User: The target is a cupin domain-containing protein from the Terrabacteria group.
Its sequence: MKIDFDAIPEERLEHFKDGEGCLVAKRYIDDSVTILNGYLEKGSSIGMHGHIGSTETVYVFKGVGKMICDGVEEPMTAGSVSYCPEGHTHSLVNTGDEPLYFMGVVPKVNGN
The starting nanobody: QVQLVESGGGLVQAGDSLRLSCAASGRTDGIDIMGWFRQAPGKERERVASIDLGDGSTDYADSVKGRFTISRDNAKRTLYLQMNTLKPEDTAVYYCAALLNDYRLYWGQGTQVTVSS

A model of the two together, with the target as the first chain:
């Protein structure tokens, strides 16, 4: 099914997961998945966090940033994809002067 | 801020049972989910089982369903993994993990389980 993000209210999430600055996002949430479409403002990040019971895939479609994966930095630019399996940690950081636009997909593992 | 200590590992024969324990101390009131992971030599660490401490729901890797049971005592300080009908493929270091409500992930030091044929 198509998700109509135009119908989803925008949220401003300051210091998301103990990160810096602000995440501006629209989130589709059901029993199986969270799908986030949004951006990190200049100087902003999503704090370092881990996954048990879910995983996360991040697709960057505009801007310049990095993903810190278990302490290891990887550049994230348009077209970059980062995958965080269960038992791993990551943090998305805007390192550019413009907003970092991305989509995050957080499925629950095995859906119990 | 959370310390996790596993125990109960050892050398057993295929078909045997073993029970692992994980004692949690420190700031345990913020723990959201706990789980057991395992890592065999040369392989990536994989989830074995998890339990949500809010609603008690459990989840298992397909390879252990029906043989392993995750549980926790009423005081929520000790996590257990009951491992029945053990196979050589279950040989690994088993790690206790805790995910806190601030999304931080903590690990124990691991306990070795070796299953001989």
């Amino acid at each position: 099914m198509k998700i109509d993000f135009d119908a989803i209210p925008e949220e401003r999430l300051e210091h998301f997961k103990d990160g810096e600055g602000c995440l501006v996002a629209k989130r589709y949430i059901d029993d199986s998945v969270t799908i986030l479409n949004g951006y990190l403002e200049k100087g902003s990040s999503i704090g370092m966090h881990g996954h048990i019971g879910s995983t996360e895939t991040v697709y960057v479609f505009k801007g310049v940033g990095k993903m810190i994966c278990d302490g290891v930095e990887e550049p994230m630019t348009a077209g970059s994809v980062s995958y965080c399996p269960e038992g791993h940690t990551h943090s998305l950081v805007n390192t550019g002067d413009e907003p970092l636009y991305f989509m995050g997909v957080v499925p629950k593992v095995n859906g119990n | 801020q959370v310390q996790l200590v596993e125990s109960g590992g050892g050398l057993v024969q295929a078909g045997d049972s073993l029970r692992l324990s994980c004692a949690a101390s420190g700031r345990t009131d913020g723990i959201d989910i706990m789980g057991w992971f395992r890592q065999a030599p040369g392989k990536e660490r994989e989830r074995v089982a998890s339990i949500d401490l809010g609603d008690g729901s459990t989840d298992y890797a397909d390879s252990v369903k029906g043989r392993f049971t995750i549980s926790r005592d009423n005081a929520k300080r000790t996590l257990y993994l009951q491992m029945n009908t053990l196979k050589p493929e279950d040989t690994a270091v088993y790690y206790c993990a805790a995910l806190l409500n601030d999304y931080r992930l903590y690990w124990g030091q691991g306990t070795q389980v070796t299953v001989s044929s």
Where is the site?

Reply: It spans the target's strand residues H49 to H51 and G87 to T89, plus loop residues including K17, D18, I52, E86 and V109 to N112. Numbering is sequential along each chain, with no antibody scheme. All structures and binding effects here are computed, not measured. Every swap is made in the binder and judged against the parent sequence, the best design so far.

User: Tell me whether D102A with Y103E affects binding.

Reply: It seems to: predicted binding weakens. In CDR3, A102 gains a backbone hydrogen bond to the target's K17, but E103 loses tyrosine's packing on target H49 and brings negative charge near target D18, a possible repulsion.

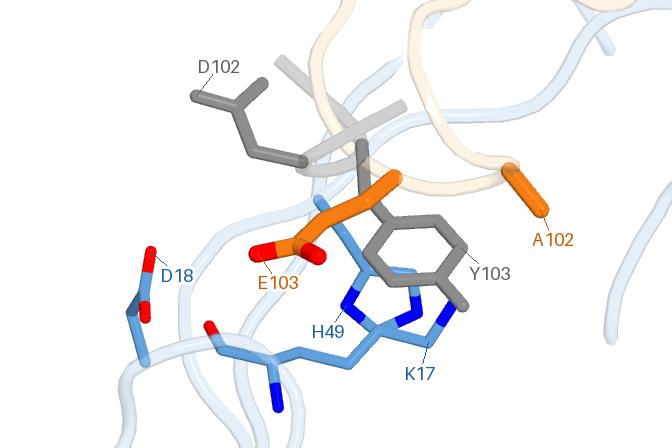
D102A and Y103E by target K17, D18 and H49, with old side chains gray, new ones orange and target residues blue. In every panel, a dashed line is a polar contact in that particular model; the discussion ignores those that don't recur across predictions.

User: If we make L99I and L105A, do we lose affinity?

Reply: Yes, predicted affinity falls sharply, and no reliable pose emerges. Both CDR3 leucines pack on the target's G50 and I52 in the parent sequence, with L105 also reaching G87 and T89. Reshaping one and shortening the other may spoil that fit.

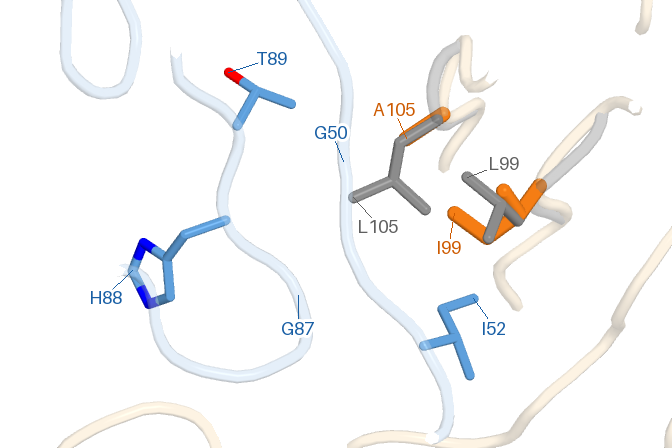
L99I and L105A overlaid near target G50, I52, G87 and T89.

User: Do L99F and L105I push affinity up or down?

Reply: Far down, in the prediction, with the binder's placement uncertain. Both replacements are hydrophobic, which suggests that shape also matters around the target's G50 and I52.

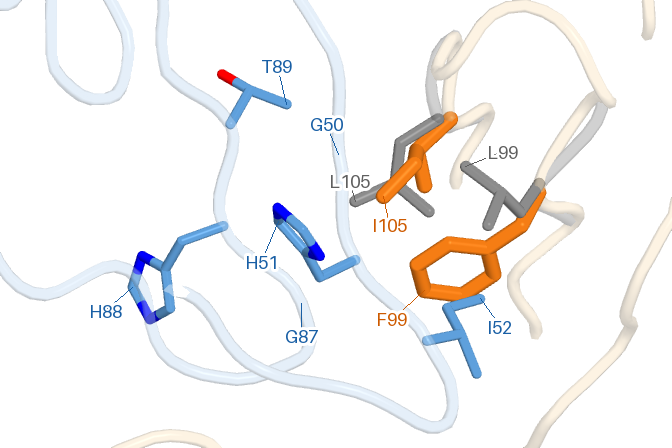
L99F and L105I overlaid near target G50, I52, G87 and T89.

User: Could D32S with L53V weaken the interaction?

Reply: Yes, it is predicted to. Neither position, in CDR1 and CDR2 respectively, steadily touches the target before or after. Binder Y103 loses its packing on target H49, while binder D59 gains a hydrogen bond to target G111's backbone, so the effect may be indirect.

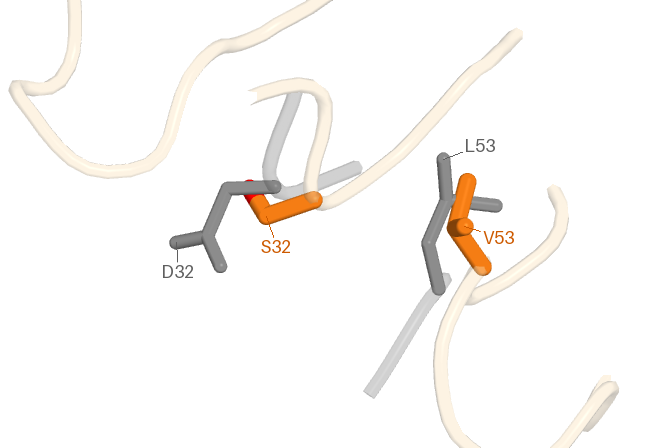
D32S and L53V, with no target residue close enough to draw.

User: Tell me whether L99F with L105N changes binding.

Reply: It seems to: predicted binding is much weaker, without a convincing pose. A bulky ring and a polar amide may both fit poorly where the leucines meet the target's G50 and I52.

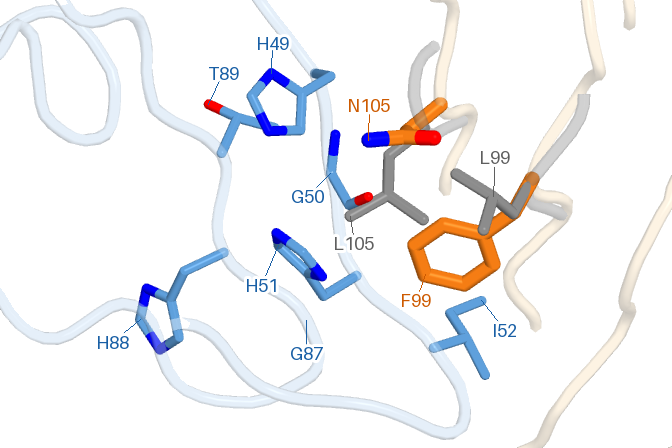
L99F and L105N overlaid near target G50, I52, G87 and T89.

User: Do we lose affinity with A98E and Y103S?

Reply: Yes, predicted affinity falls, and the model cannot settle on a pose. In CDR3, glutamate adds charge where A98 grazes the target's hydrophobic I52, and serine removes the ring lying against target K17 and H49. Either could be responsible.

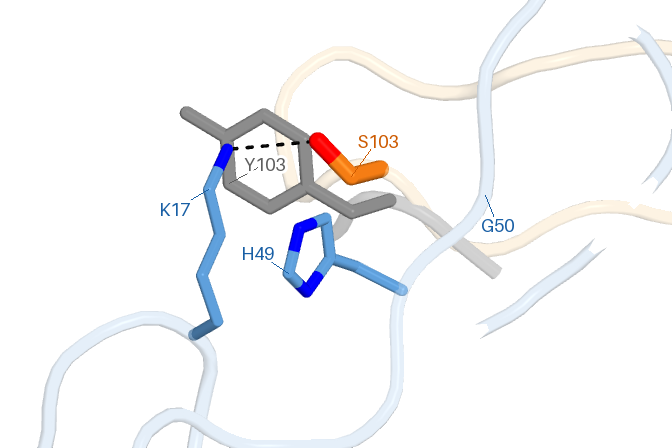
Y103S near target K17, H49 and G50.

User: Which way do T58N and L99M push affinity?

Reply: Steeply down, by prediction, leaving no dependable pose. T58 in CDR2 only brushes the target's N112, so I suspect the loss of leucine's branched shape against target G50 and I52, though neither swap is isolated.

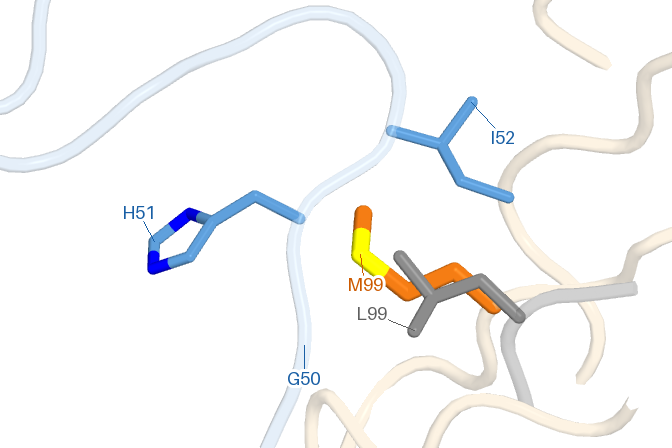
L99M near target G50, H51 and I52.

User: Could D102N weaken the interaction?

Reply: Unlikely; it is predicted to strengthen it, and this design becomes the parent sequence. D102 skims the target's D18, whereas neutral N102 skims target G50. Binder Y103 now packs on and hydrogen-bonds to D18, though binder L99 loses its packing on G50. Removing a negative charge may help CDR3 settle beside D18.

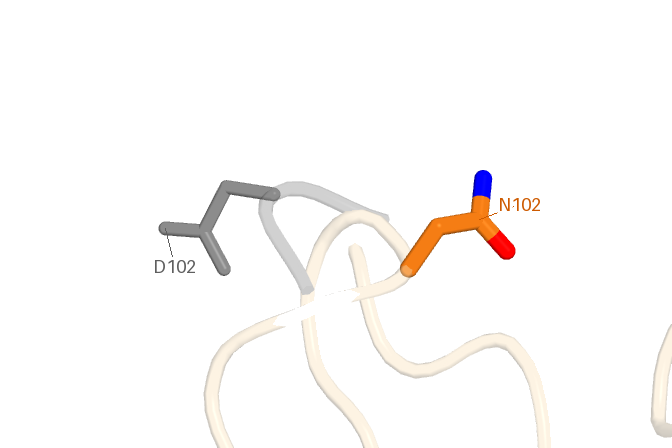
D102N, old and new binders overlaid, with no target residue close enough to draw.

User: Tell me whether D59T with R104V affects binding.

Reply: It seems to: modelled binding weakens greatly, and the pose is unresolved. D59 in CDR2 now sits near the target's like-charged E86, so neutralizing it seems harmless. The likelier cost is in CDR3, where valine cannot replace R104's salt bridge to target D18.

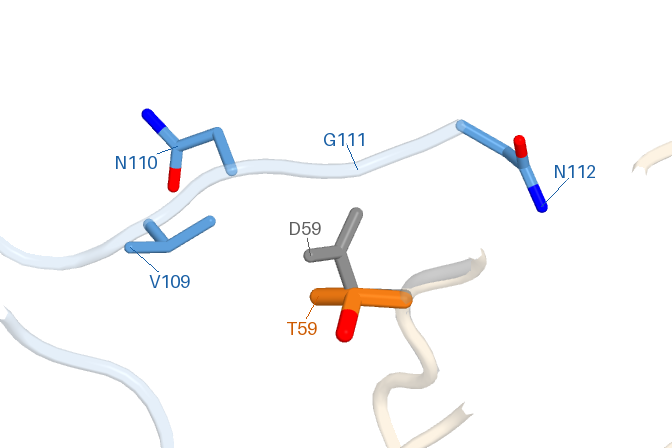
D59T overlaid near target V109 to N112.

User: If we make D55T and Y103F, do we lose affinity?

Reply: No, we are predicted to gain it, and both swaps join the parent sequence. F103 gives up the hydroxyl's hydrogen bond to target D18, but keeps the packing on target K17, D18 and H49 and the backbone hydrogen bond with G50. Position 55 in CDR2 has no steady contact either way. The hydroxyl looks dispensable, but the contacts don't explain the gain.

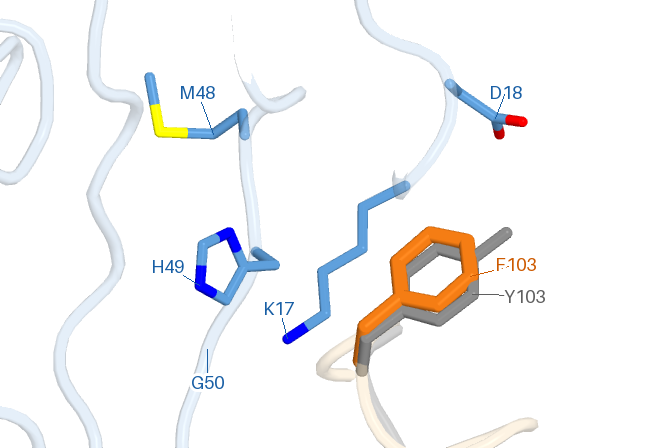
Y103F among target K17, D18, H49 and G50.

User: What is your opinion of L105F: affinity up or down?

Reply: Down, the prediction says. Phenylalanine touches the same target residues as leucine: G50, I52, G87 and T89. Presumably the larger, flat ring fits them less comfortably.

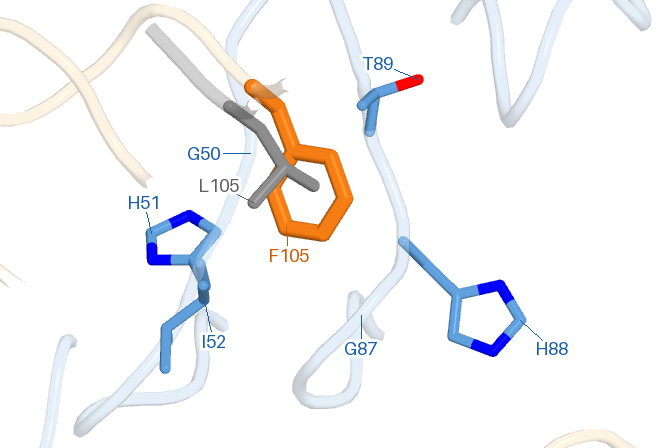
L105F among target G50, I52, G87 and T89.

User: Could A98W with L105Q weaken the interaction?

Reply: Yes, severely in the prediction, with no trustworthy pose. Tryptophan may crowd the spot where alanine just reaches the target's I52, while glutamine puts a polar group in leucine's packed position.

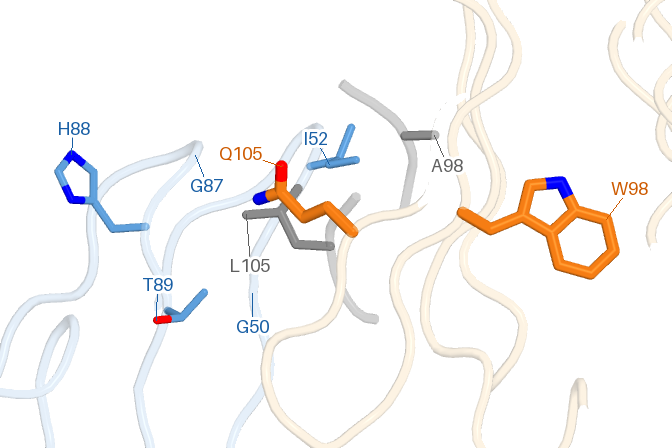
A98W and L105Q near target G50, I52, G87 and T89.

User: Tell me whether D59S with R104K affects binding.

Reply: It seems to: predicted binding improves, and the parent sequence takes both swaps. K104 preserves the salt bridge to target D18. Serine touches target V109, N110 and G111 more lightly than aspartate does, but removes the negative charge near target E86, plausibly easing repulsion.

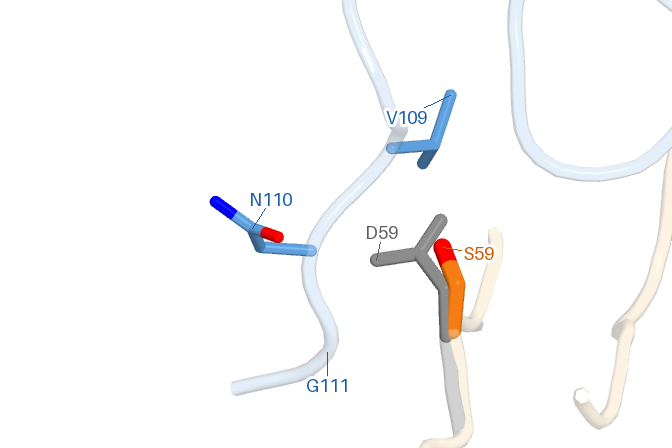
D59S beside target V109, N110 and G111.

User: If we go back with K104R, do we lose affinity?

Reply: No, predicted affinity holds about level, and K104 stays. Either positive side chain bridges to the target's D18. This points to D59S as the source of the previous gain.

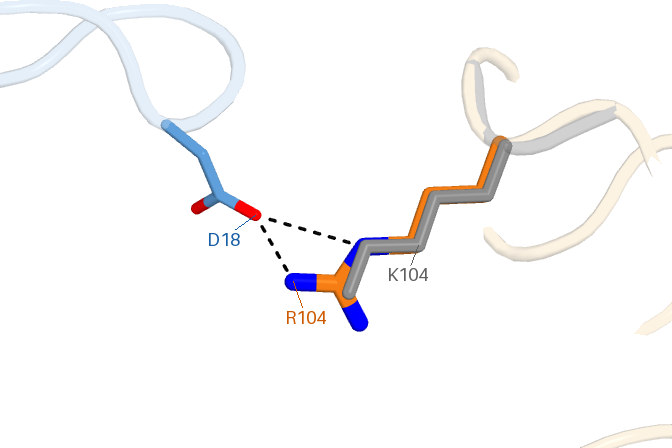
K104R beside target D18.

User: Does L105Q alone push affinity up or down?

Reply: Far down, as computed, and the binder finds no clear pose. This swap suffices without A98W, probably because packing against the target's G50, I52, G87 and T89 needs a nonpolar side chain.

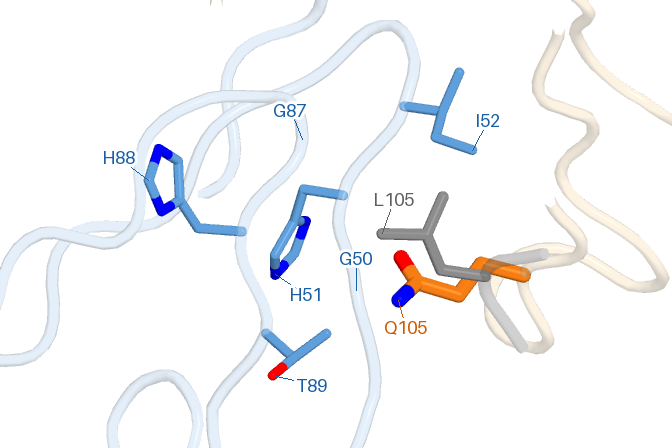
L105Q near target G50, I52, G87 and T89.

User: Could I33V weaken the interaction?

Reply: Unlikely; predicted binding stays similar, and the parent sequence keeps I33. Valine at this CDR1 position still packs on the target's I52, so the extra carbon seems to add little.

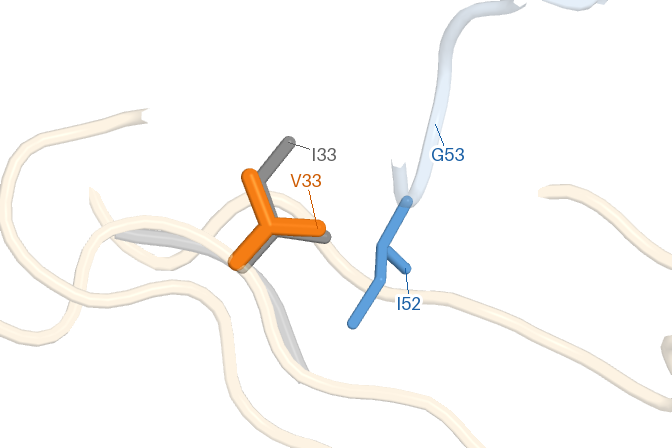
I33V beside target I52 and G53.

User: Tell me whether D52R with F103D affects binding.

Reply: It doesn't appear to in the prediction, so neither swap is kept. Binder position 52, in CDR2, has no steady contact before or after. D103 trades the ring's packing on target K17 and D18 for a salt bridge to K17, retaining the contacts with target H49 and G50. Binder K104 also gains a hydrogen bond to target M48's backbone. These gains may offset the lost ring.

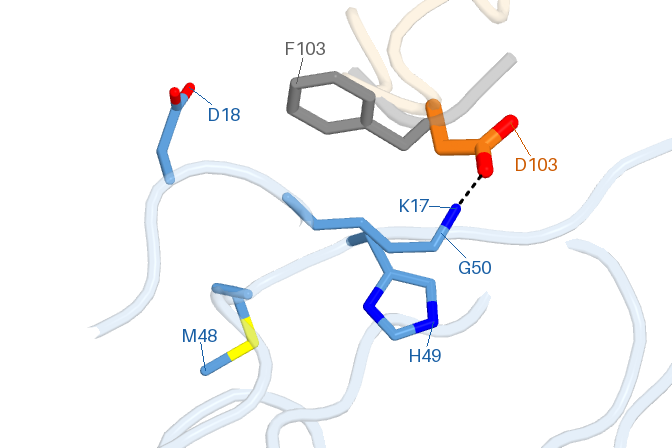
F103D among target K17, D18, M48, H49 and G50.

User: Which design is best overall?

Reply: The one carrying D55T, D59S, D102N, Y103F and R104K. It is predicted to bind far better than the start, with moderate confidence in the interface.
Its sequence: QVQLVESGGGLVQAGDSLRLSCAASGRTDGIDIMGWFRQAPGKERERVASIDLGTGSTSYADSVKGRFTISRDNAKRTLYLQMNTLKPEDTAVYYCAALLNNFKLYWGQGTQVTVSS

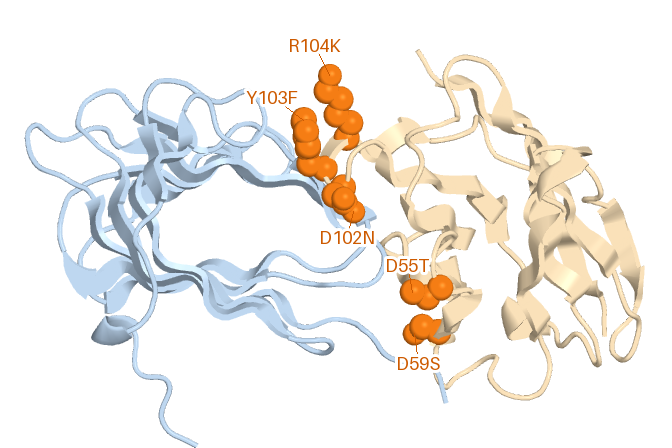
The final complex, with the target pale blue, the binder pale orange and changed side chains as orange spheres.

User: What does this target want from a binder?

Reply: The predictions favor hydrophobic packing around the target's I52 and G87, flanked by salt bridges. Binder L105 fares better than every alternative tried, and L99 also looks worth keeping, though it only changes in paired swaps. Position 33 accepts isoleucine or valine. Framework F37 and W107 add packing and R47 pairs with target E86, all three untested.

Near the target's K17 and D18, the predictions favor lysine or arginine at binder position 104, neutral asparagine at 102, and phenylalanine at 103, whose backbone bonds to target G50. Aspartate at 103 is tolerated alongside D52R, but the designs with glutamate or serine there fare worse. Serine suits binder position 59, near target E86.

They disfavor polar or aromatic residues at 105 and, less certainly, any replacement of L99, bulk or charge at 98, and loss of the positive charge at 104.